# A nanobody against bis(5'-nucleosyl)-tetraphosphatase

The binder covers a patch of helices and adjoining loops on the symmetrical bis(5'-nucleosyl)-tetraphosphatase of Alkalispirochaeta, where leucines lie among serines, histidines and arginines. All structures and effects on binding described here come from computational prediction, not measurement.

Target: MSSFADMIPVIERLERELPRFLSPDRYSHTLRVRQVAEALGRRFSLPLLPVGLAALAHDLERDRSHSDLLSCARERGIPLARRDLAHPVLLHGPVAADRLRREYHVVDEAVLQAVRHHTLGHPCFAEPSHQVGQVLFVADFCDPLRASVDGAMQEEILALADLPCMVREVIARTRAIFGELEEPTEQLYARLNGVNGNGA

Starting nanobody: QVQLQESGGGLVQAGGSLRLSCAASGSISRIQSMTWYRQAPGKQREWVATMLENGETFYASSVEGRFTLSRDNAKNTVYLQMNSLKPEDTAVYYCNLQTDDDEYWGQGTQVTVSS

Folding the sequences together gives this model.
């Protein structure tokens, strides 16, 4: 059984290095997302080290140029969808997850998948072992200084009884704003509706 | 601080051509990409084409071979040359600019293709 204690040196390294990779505004966003994510982790009795690590790392590659993200994805064999050609910024999750594995030696799959898929979500977040992904997905939307999202909406989401409800509500609000959503987002929504509400 | 101005839309017969322009002005941080979207009445907004800062281009399958992106870096302007236009190309076309700091949208330009 792997120990979450192995994440402590990675977290400490990211705390030192992130200010060098990210603009001050992006770094401040990262810290706020970690704060929300850890509050959710405490509320739902989740291990805090994986939650904190995923939150710290989620935007690791966010400030790279779009051409650099595409070039990196091609060189590393990261799959490209047509949506990534339309919106190369979407690659910052997959590229960050690859870097965490290769350079920071993160082996925890729940953390890697949470980071990889934090922007659009993914059906794997519906698996019991991947609740870190649900936490990060909600926390990223609920950054209190997120300019595009109403604070009252964020409070309503965070007041819901469980993480699957919060994730579904984030997706529903995103659909109301943008209309059609990407396939992984809709698959996650459908998968969470298939989680039997009797166990809520 | 950044403003996008689309132009070049209009009415054209099927098989015709139009050239759209998207000019960016203001205090612009490093440009990452410029993207064209379109939205027909009653439909969802649809990706059309993207040009990256390094000049690389990508196209939706519905327009590939008919539409071509180009740019004039001296004017911070991206062009969408639309050839062999079809009635289903009728839409409002929107320019999207992504920079290091933010995302900007134009107000759109109408393209109408009559049969």
């Amino acid at each position: 059984m792997s120990s979450f204690a192995d994440m402590i040196p990675v977290i400490e390294r990211l705390e030192r290095e992130l200010p060098r990779f990210l603009s001050p505004d992006r770094y401040s966003h990262t810290l706020r997302v970690r704060q929300v994510a850890e509050a959710l982790g405490r509320r739902f009795s989740l291990p805090l080290l994986p939650v904190g690590l995923a939150a710290l790392a989620h935007d690791l590659e966010r400030d790279r140029s779009h051409s650099d993200l595409l070039s990196c994805a091609r060189e590393r064999g990261i799959p490209l969808a047509r949506r990534d050609l339309a919106h190369p910024v979407l690659l910052h999750g997959p590229v960050a997850a690859d870097r965490l594995r290769r350079e920071y030696h993160v082996v925890d799959e729940a953390v890697l998948q949470a980071v990889r898929h934090h922007t659009l979500g993914h059906p794997c977040f519906a698996e019991p072992s991947h609740q870190v992904g649900q936490v990060l997905f909600v926390a990223d939307f609920c950054d209190p200084l997120r300019a595009s999202v109403d604070g009252a909406m964020q409070e309503e989401i965070l007041a819901l009884a469980d993480l699957p409800c919060m994730v579904r509500e984030v997706i529903a609000r995103t659909r109301a704003i943008f209309g059609e959503l990407e396939e992984p987002t809709e698959q996650l929504y459908a998968r969470l509706n298939g989680v039997n509400g009797n166990g809520a | 601080q950044v403003q996008l101005q689309e132009s070049g839309g209009g009415l054209v017969q099927a098989g015709g051509s139009l050239r759209l322009s998207c000019a960016a002005s203001g205090s612009i941080s490093r440009i990452q990409s410029m993207t064209w979207y379109r939205q027909a009445p009653g439909k969802q907004r649809e990706w059309v084409a993207t040009m990256l800062e390094n000049g690389e281009t990508f196209y939706a399958s519905s327009v590939e071979g008919r539409f071509t992106l180009s740019r004039d870096n001296a004017k911070n302007t991206v062009y969408l040359q639309m050839n062999s236009l079809k009635p289903e190309d009728t839409a409002v076309y929107y320019c999207n600019l992504q920079t290091d700091d933010d995302e900007y949208w134009g107000q759109g330009t109408q393209v109408t293709v009559s049969s």

Numbering is sequential along each chain, not an antibody scheme. Replacements are always in the binder. Each variant is built on and compared with the reference, the best design so far.

## R30->K/D101->V

Predicted affinity increases with R30->K/D101->V. Neither position 30 in CDR1 nor 101 in CDR3 touches the target steadily, before or after, so contacts do not explain the gain. This variant becomes the reference.

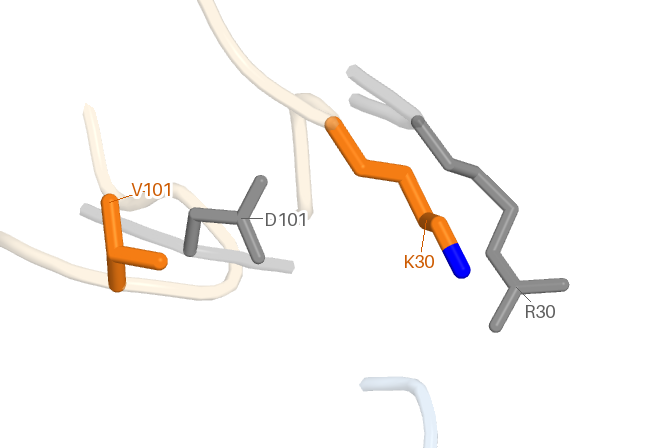
R30->K/D101->V, with old side chains gray and new ones orange; target residues, blue in close-ups, are too distant to appear here. In every panel, a dashed line is a polar contact in that particular model; some don't hold up in repeat predictions, and the text doesn't count them.

## L52->F/F58->G

L52->F/F58->G is a far poorer predicted binder and is dropped. In the reference's CDR2, L52 rests against target S67, and F58 against target L70, R74 and L85. Glycine gives up that side-chain packing, a plausible cost, but the variant has no reliable pose to inspect.

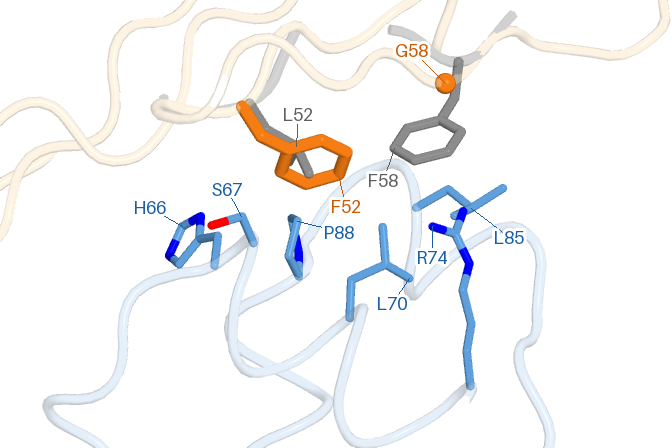
L52->F/F58->G beside target H66, S67, L70, R74 and L85.

## L52->Y/F58->Y

With L52->Y/F58->Y, predicted affinity is much lower, and the binder's placement is uncertain. Position 58 stays aromatic and only gains a hydroxyl, while 52 trades leucine for a bulky ring beside target S67. The latter is the larger chemical change, though the pair cannot apportion blame.

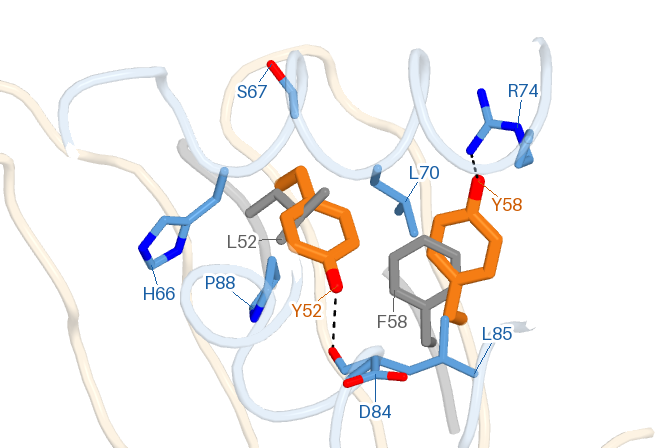
L52->Y/F58->Y near target S67, L70, R74 and L85.

## E53->K/F58->W

Predicted affinity decreases sharply for E53->K/F58->W. Binder E53 in CDR2 hydrogen-bonds to target S65 and S67, including the S67 backbone. Lysine cannot accept hydrogen bonds, and tryptophan may be too large for F58's place against target L70 and L85. No trustworthy pose emerges to test either idea.

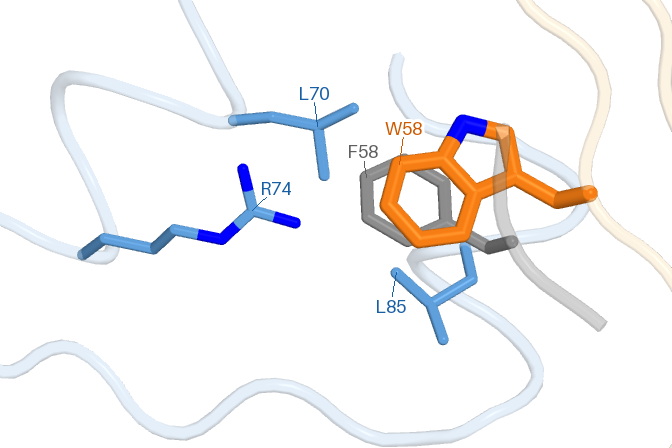
F58->W with target L70, R74 and L85.

## Q32->L/E53->L

Q32->L/E53->L has much lower predicted affinity and no dependable binding mode. Binder Q32 in CDR1 lies against target S65 and H66 and hydrogen-bonds to the H66 backbone. Leucine side chains can reproduce neither this bond nor those of E53, probably leaving this polar stretch of the target without partners.

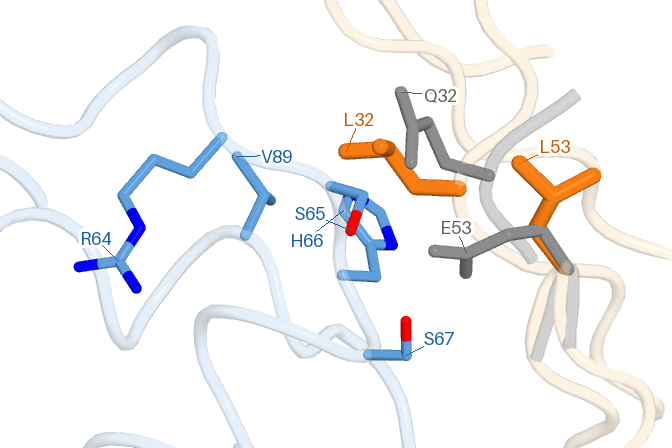
Q32->L/E53->L laid onto the reference pose, by target S65, H66 and S67.

## Q32->T/Q98->T

The Q32->T/Q98->T variant is a much poorer predicted binder, with an unresolved pose. In the reference, CDR3's Q98 touches target H66 and H87 and hydrogen-bonds to H87 and the A86 backbone. Threonine is polar but shorter, so it may fail to reach the partners of either glutamine.

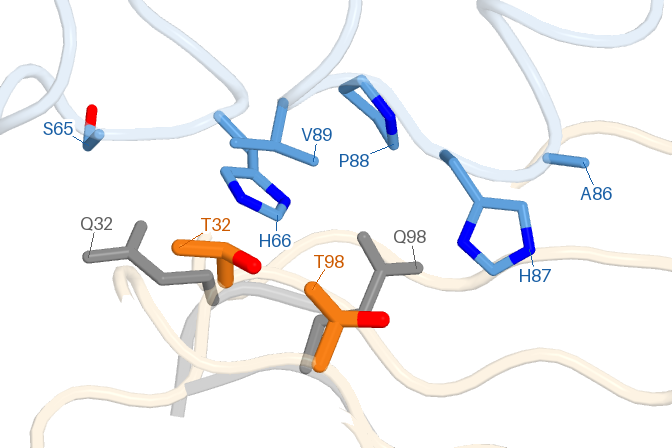
Q32->T/Q98->T overlaid on the reference pose, near target S65, H66, A86 and H87.

## T50->L/L52->Q

For T50->L/L52->Q, predicted affinity decreases greatly, and the model cannot place the binder with confidence. Binder T50 in CDR2 hydrogen-bonds to the backbone of target L85. Leucine lacks its hydroxyl and takes more room, while glutamine makes position 52 polar beside target S67. Either could be responsible.

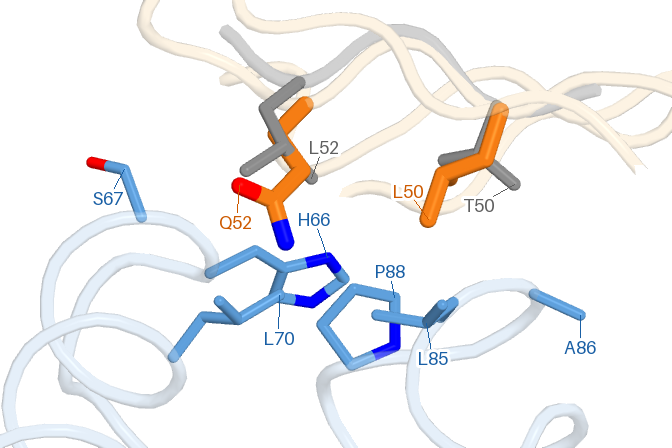
T50->L/L52->Q on the reference pose, with target S67, L70, L85 and A86.

## Q32->N/L52->H

Predicted affinity is far lower with Q32->N/L52->H, and the docking is again doubtful. Asparagine keeps the amide but is one carbon shorter, perhaps too short for the target's H66 backbone. Histidine brings a flat, polar ring where leucine meets target S67.

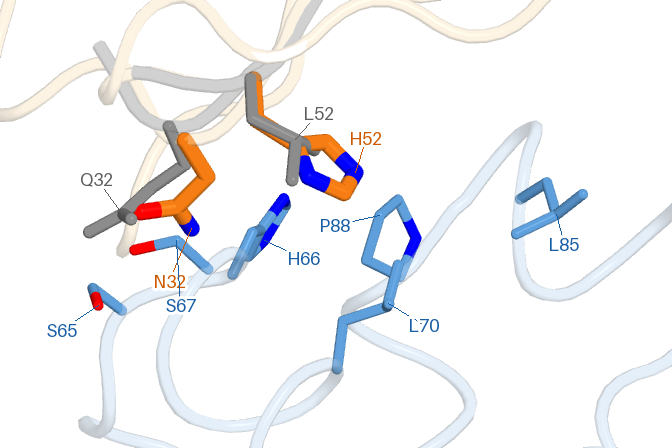
Q32->N/L52->H superimposed on the reference pose, beside target S65, H66 and S67.

## T50->F/F58->W

T50->F/F58->W makes a far poorer predicted binder. Both side chains grow next to target L85, and the hydroxyl that bonds to its backbone disappears. Crowding is a reasonable guess, though there is no credible pose to confirm it.

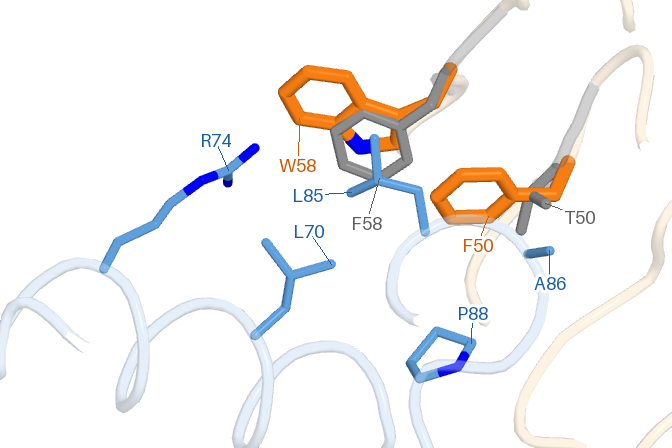
T50->F/F58->W laid onto the reference pose, around target L70, R74 and L85.

## F58->Y/N96->L

With F58->Y/N96->L, predicted affinity is higher. Y58 stays against target R74 and L85 and adds a hydrogen bond to R74, while contact with target L70 passes to binder L52. In CDR3, L96 leans on target H87, which N96 only grazes. Either replacement may contribute, and both enter the reference. Since tyrosine fits here, L52->Y looks the likelier culprit in the earlier double-tyrosine variant.

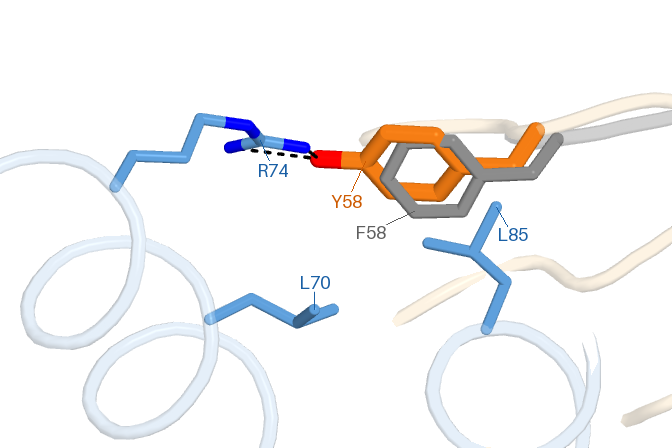
F58->Y with target L70, R74 and L85.

## T50->R/L52->W

T50->R/L52->W leaves predicted affinity much lower and the complex ill-defined. In the reference, L52 now nestles against target H66, S67 and L70, while T50 still bonds to the L85 backbone. Arginine and tryptophan probably demand more space than these positions offer.

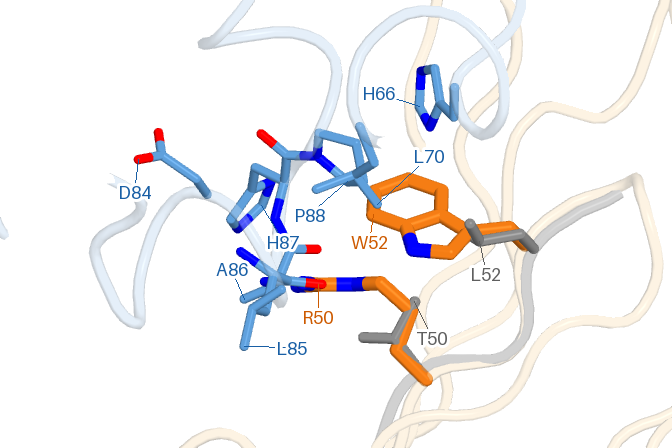
T50->R/L52->W overlaid on the reference pose, near target H66, L70 and L85.

## Q32->L/N54->Y

Predicted affinity decreases steeply with Q32->L/N54->Y, which yields no convincing pose. Leucine again removes the amide that bonds to the target's H66 backbone. Tyrosine also adds bulk where CDR2's small N54 touches target S67, so the loss cannot be assigned to position 32 alone.

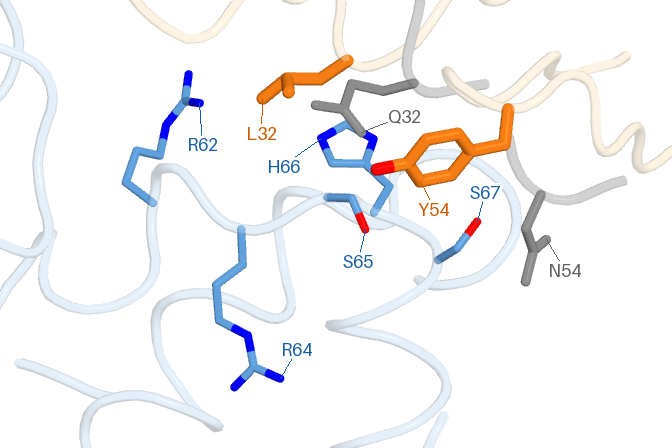
Q32->L/N54->Y beside target S65, H66 and S67.

## T35->V/L96->P

T35->V/L96->P is a better predicted binder. In CDR1, valine exchanges T35's hydrogen bond to the target's A86 backbone for packing against that residue, and P96 has no steady target contact. Binder Y37 loses its hydrogen bond to target H87, and Q98 leaves target H66.

In return, binder S33 meets target P88, and binder D100 gains a salt bridge to target R62 and a backbone hydrogen bond to H87. Proline may reshape CDR3 to allow the D100 contacts. Both replacements are carried forward.

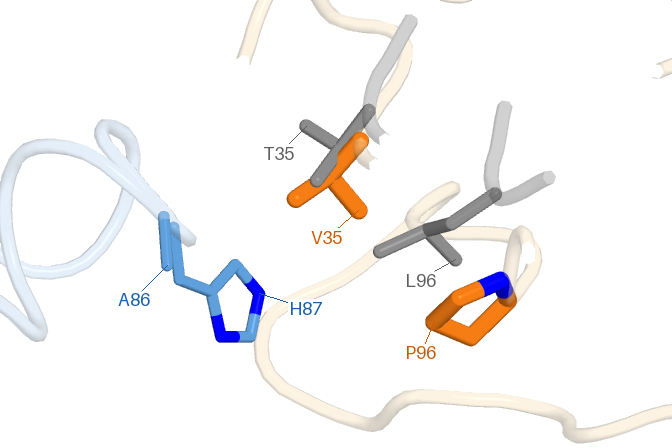
T35->V/L96->P next to target A86 and H87.

## D100->Q/E103->D

For D100->Q/E103->D, predicted affinity is far lower, with no settled pose. Neutral glutamine cannot keep D100's salt bridge to target R62. E103, also in CDR3, only brushes target H87 and F178, so the lost charge seems a likelier cause than the shortening at 103.

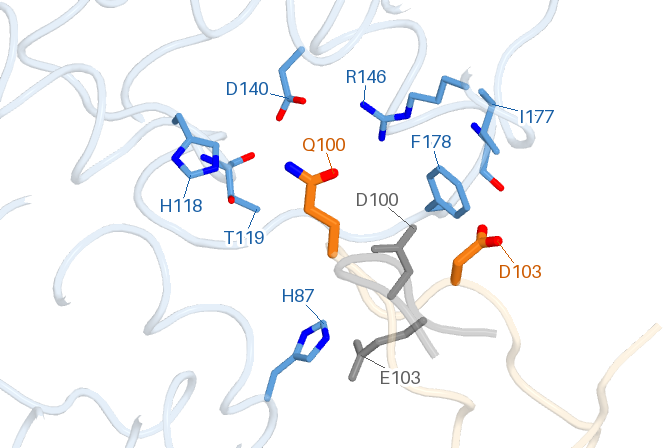
D100->Q/E103->D on the reference pose, with target H87, R146 and F178.

## V35->T/Q98->K

Predicted affinity increases with V35->T/Q98->K. The restored threonine touches target A86 and regains the hydrogen bond to its backbone, while K98 lies against target H87 as glutamine does. Binder S33 gains packing with target H66, and D100 with target V89 and H92.

Binder D100 loses its backbone bond to H87, V101 its contact with target T119, and D102 its salt bridge to target R146. The restored bond may help, but neither replacement is tested alone. Both are kept.

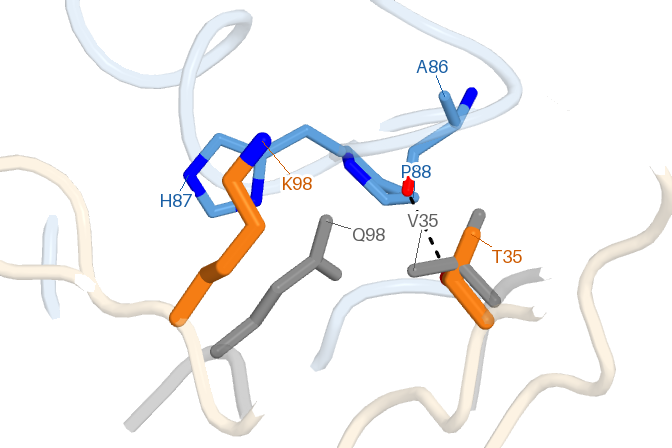
V35->T/Q98->K by target A86, H87 and P88.

## The final design

This last variant is the best overall, a far better predicted binder than the start, with a confidently modelled interface. It retains R30->K, F58->Y, N96->P, Q98->K and D101->V.

Final nanobody: QVQLQESGGGLVQAGGSLRLSCAASGSISKIQSMTWYRQAPGKQREWVATMLENGETYYASSVEGRFTLSRDNAKNTVYLQMNSLKPEDTAVYYCPLKTDVDEYWGQGTQVTVSS

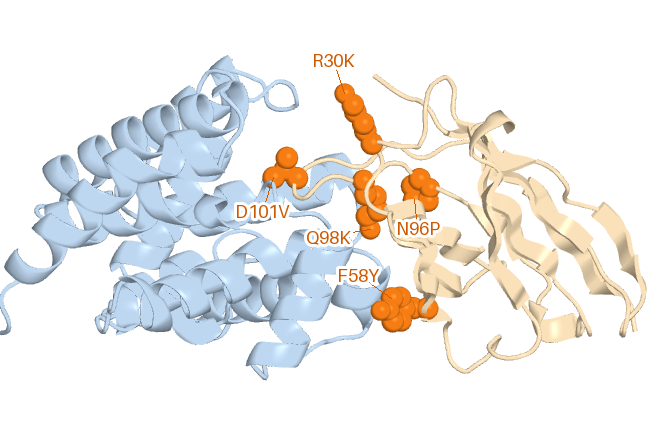
The final complex, with the target pale blue, the binder pale orange and side chains that differ from the start as orange spheres.

## What this target wants

Because replacements come in pairs, preferences at single positions remain inferences. Against target S65, H66 and S67, the predictions favor hydrogen-bonding side chains: glutamine at binder position 32, serine at 33 and glutamate at 53, with a small N54 and an aliphatic L52 alongside.

Around target L85 and A86, they favor threonines at binder 50 and 35 that bond to the backbone, although valine is tolerated at 35. Framework W47 covers these residues and target R82. Tyrosine at 58 suits target L70 and R74, offering both a ring and a hydroxyl.

In CDR3, the predictions favor proline at 96, a long side chain at 98 against target H87, and aspartate at 100 facing target R62, despite nearby target D59. Binder V101, D102 and E103 extend the interface to target R146, S148 and F178.

They argue against shortening Q32 or making it nonpolar, enlarging T50, putting rings or polar groups at 52, losing the acid at 53 or 100, and using glycine or tryptophan at 58.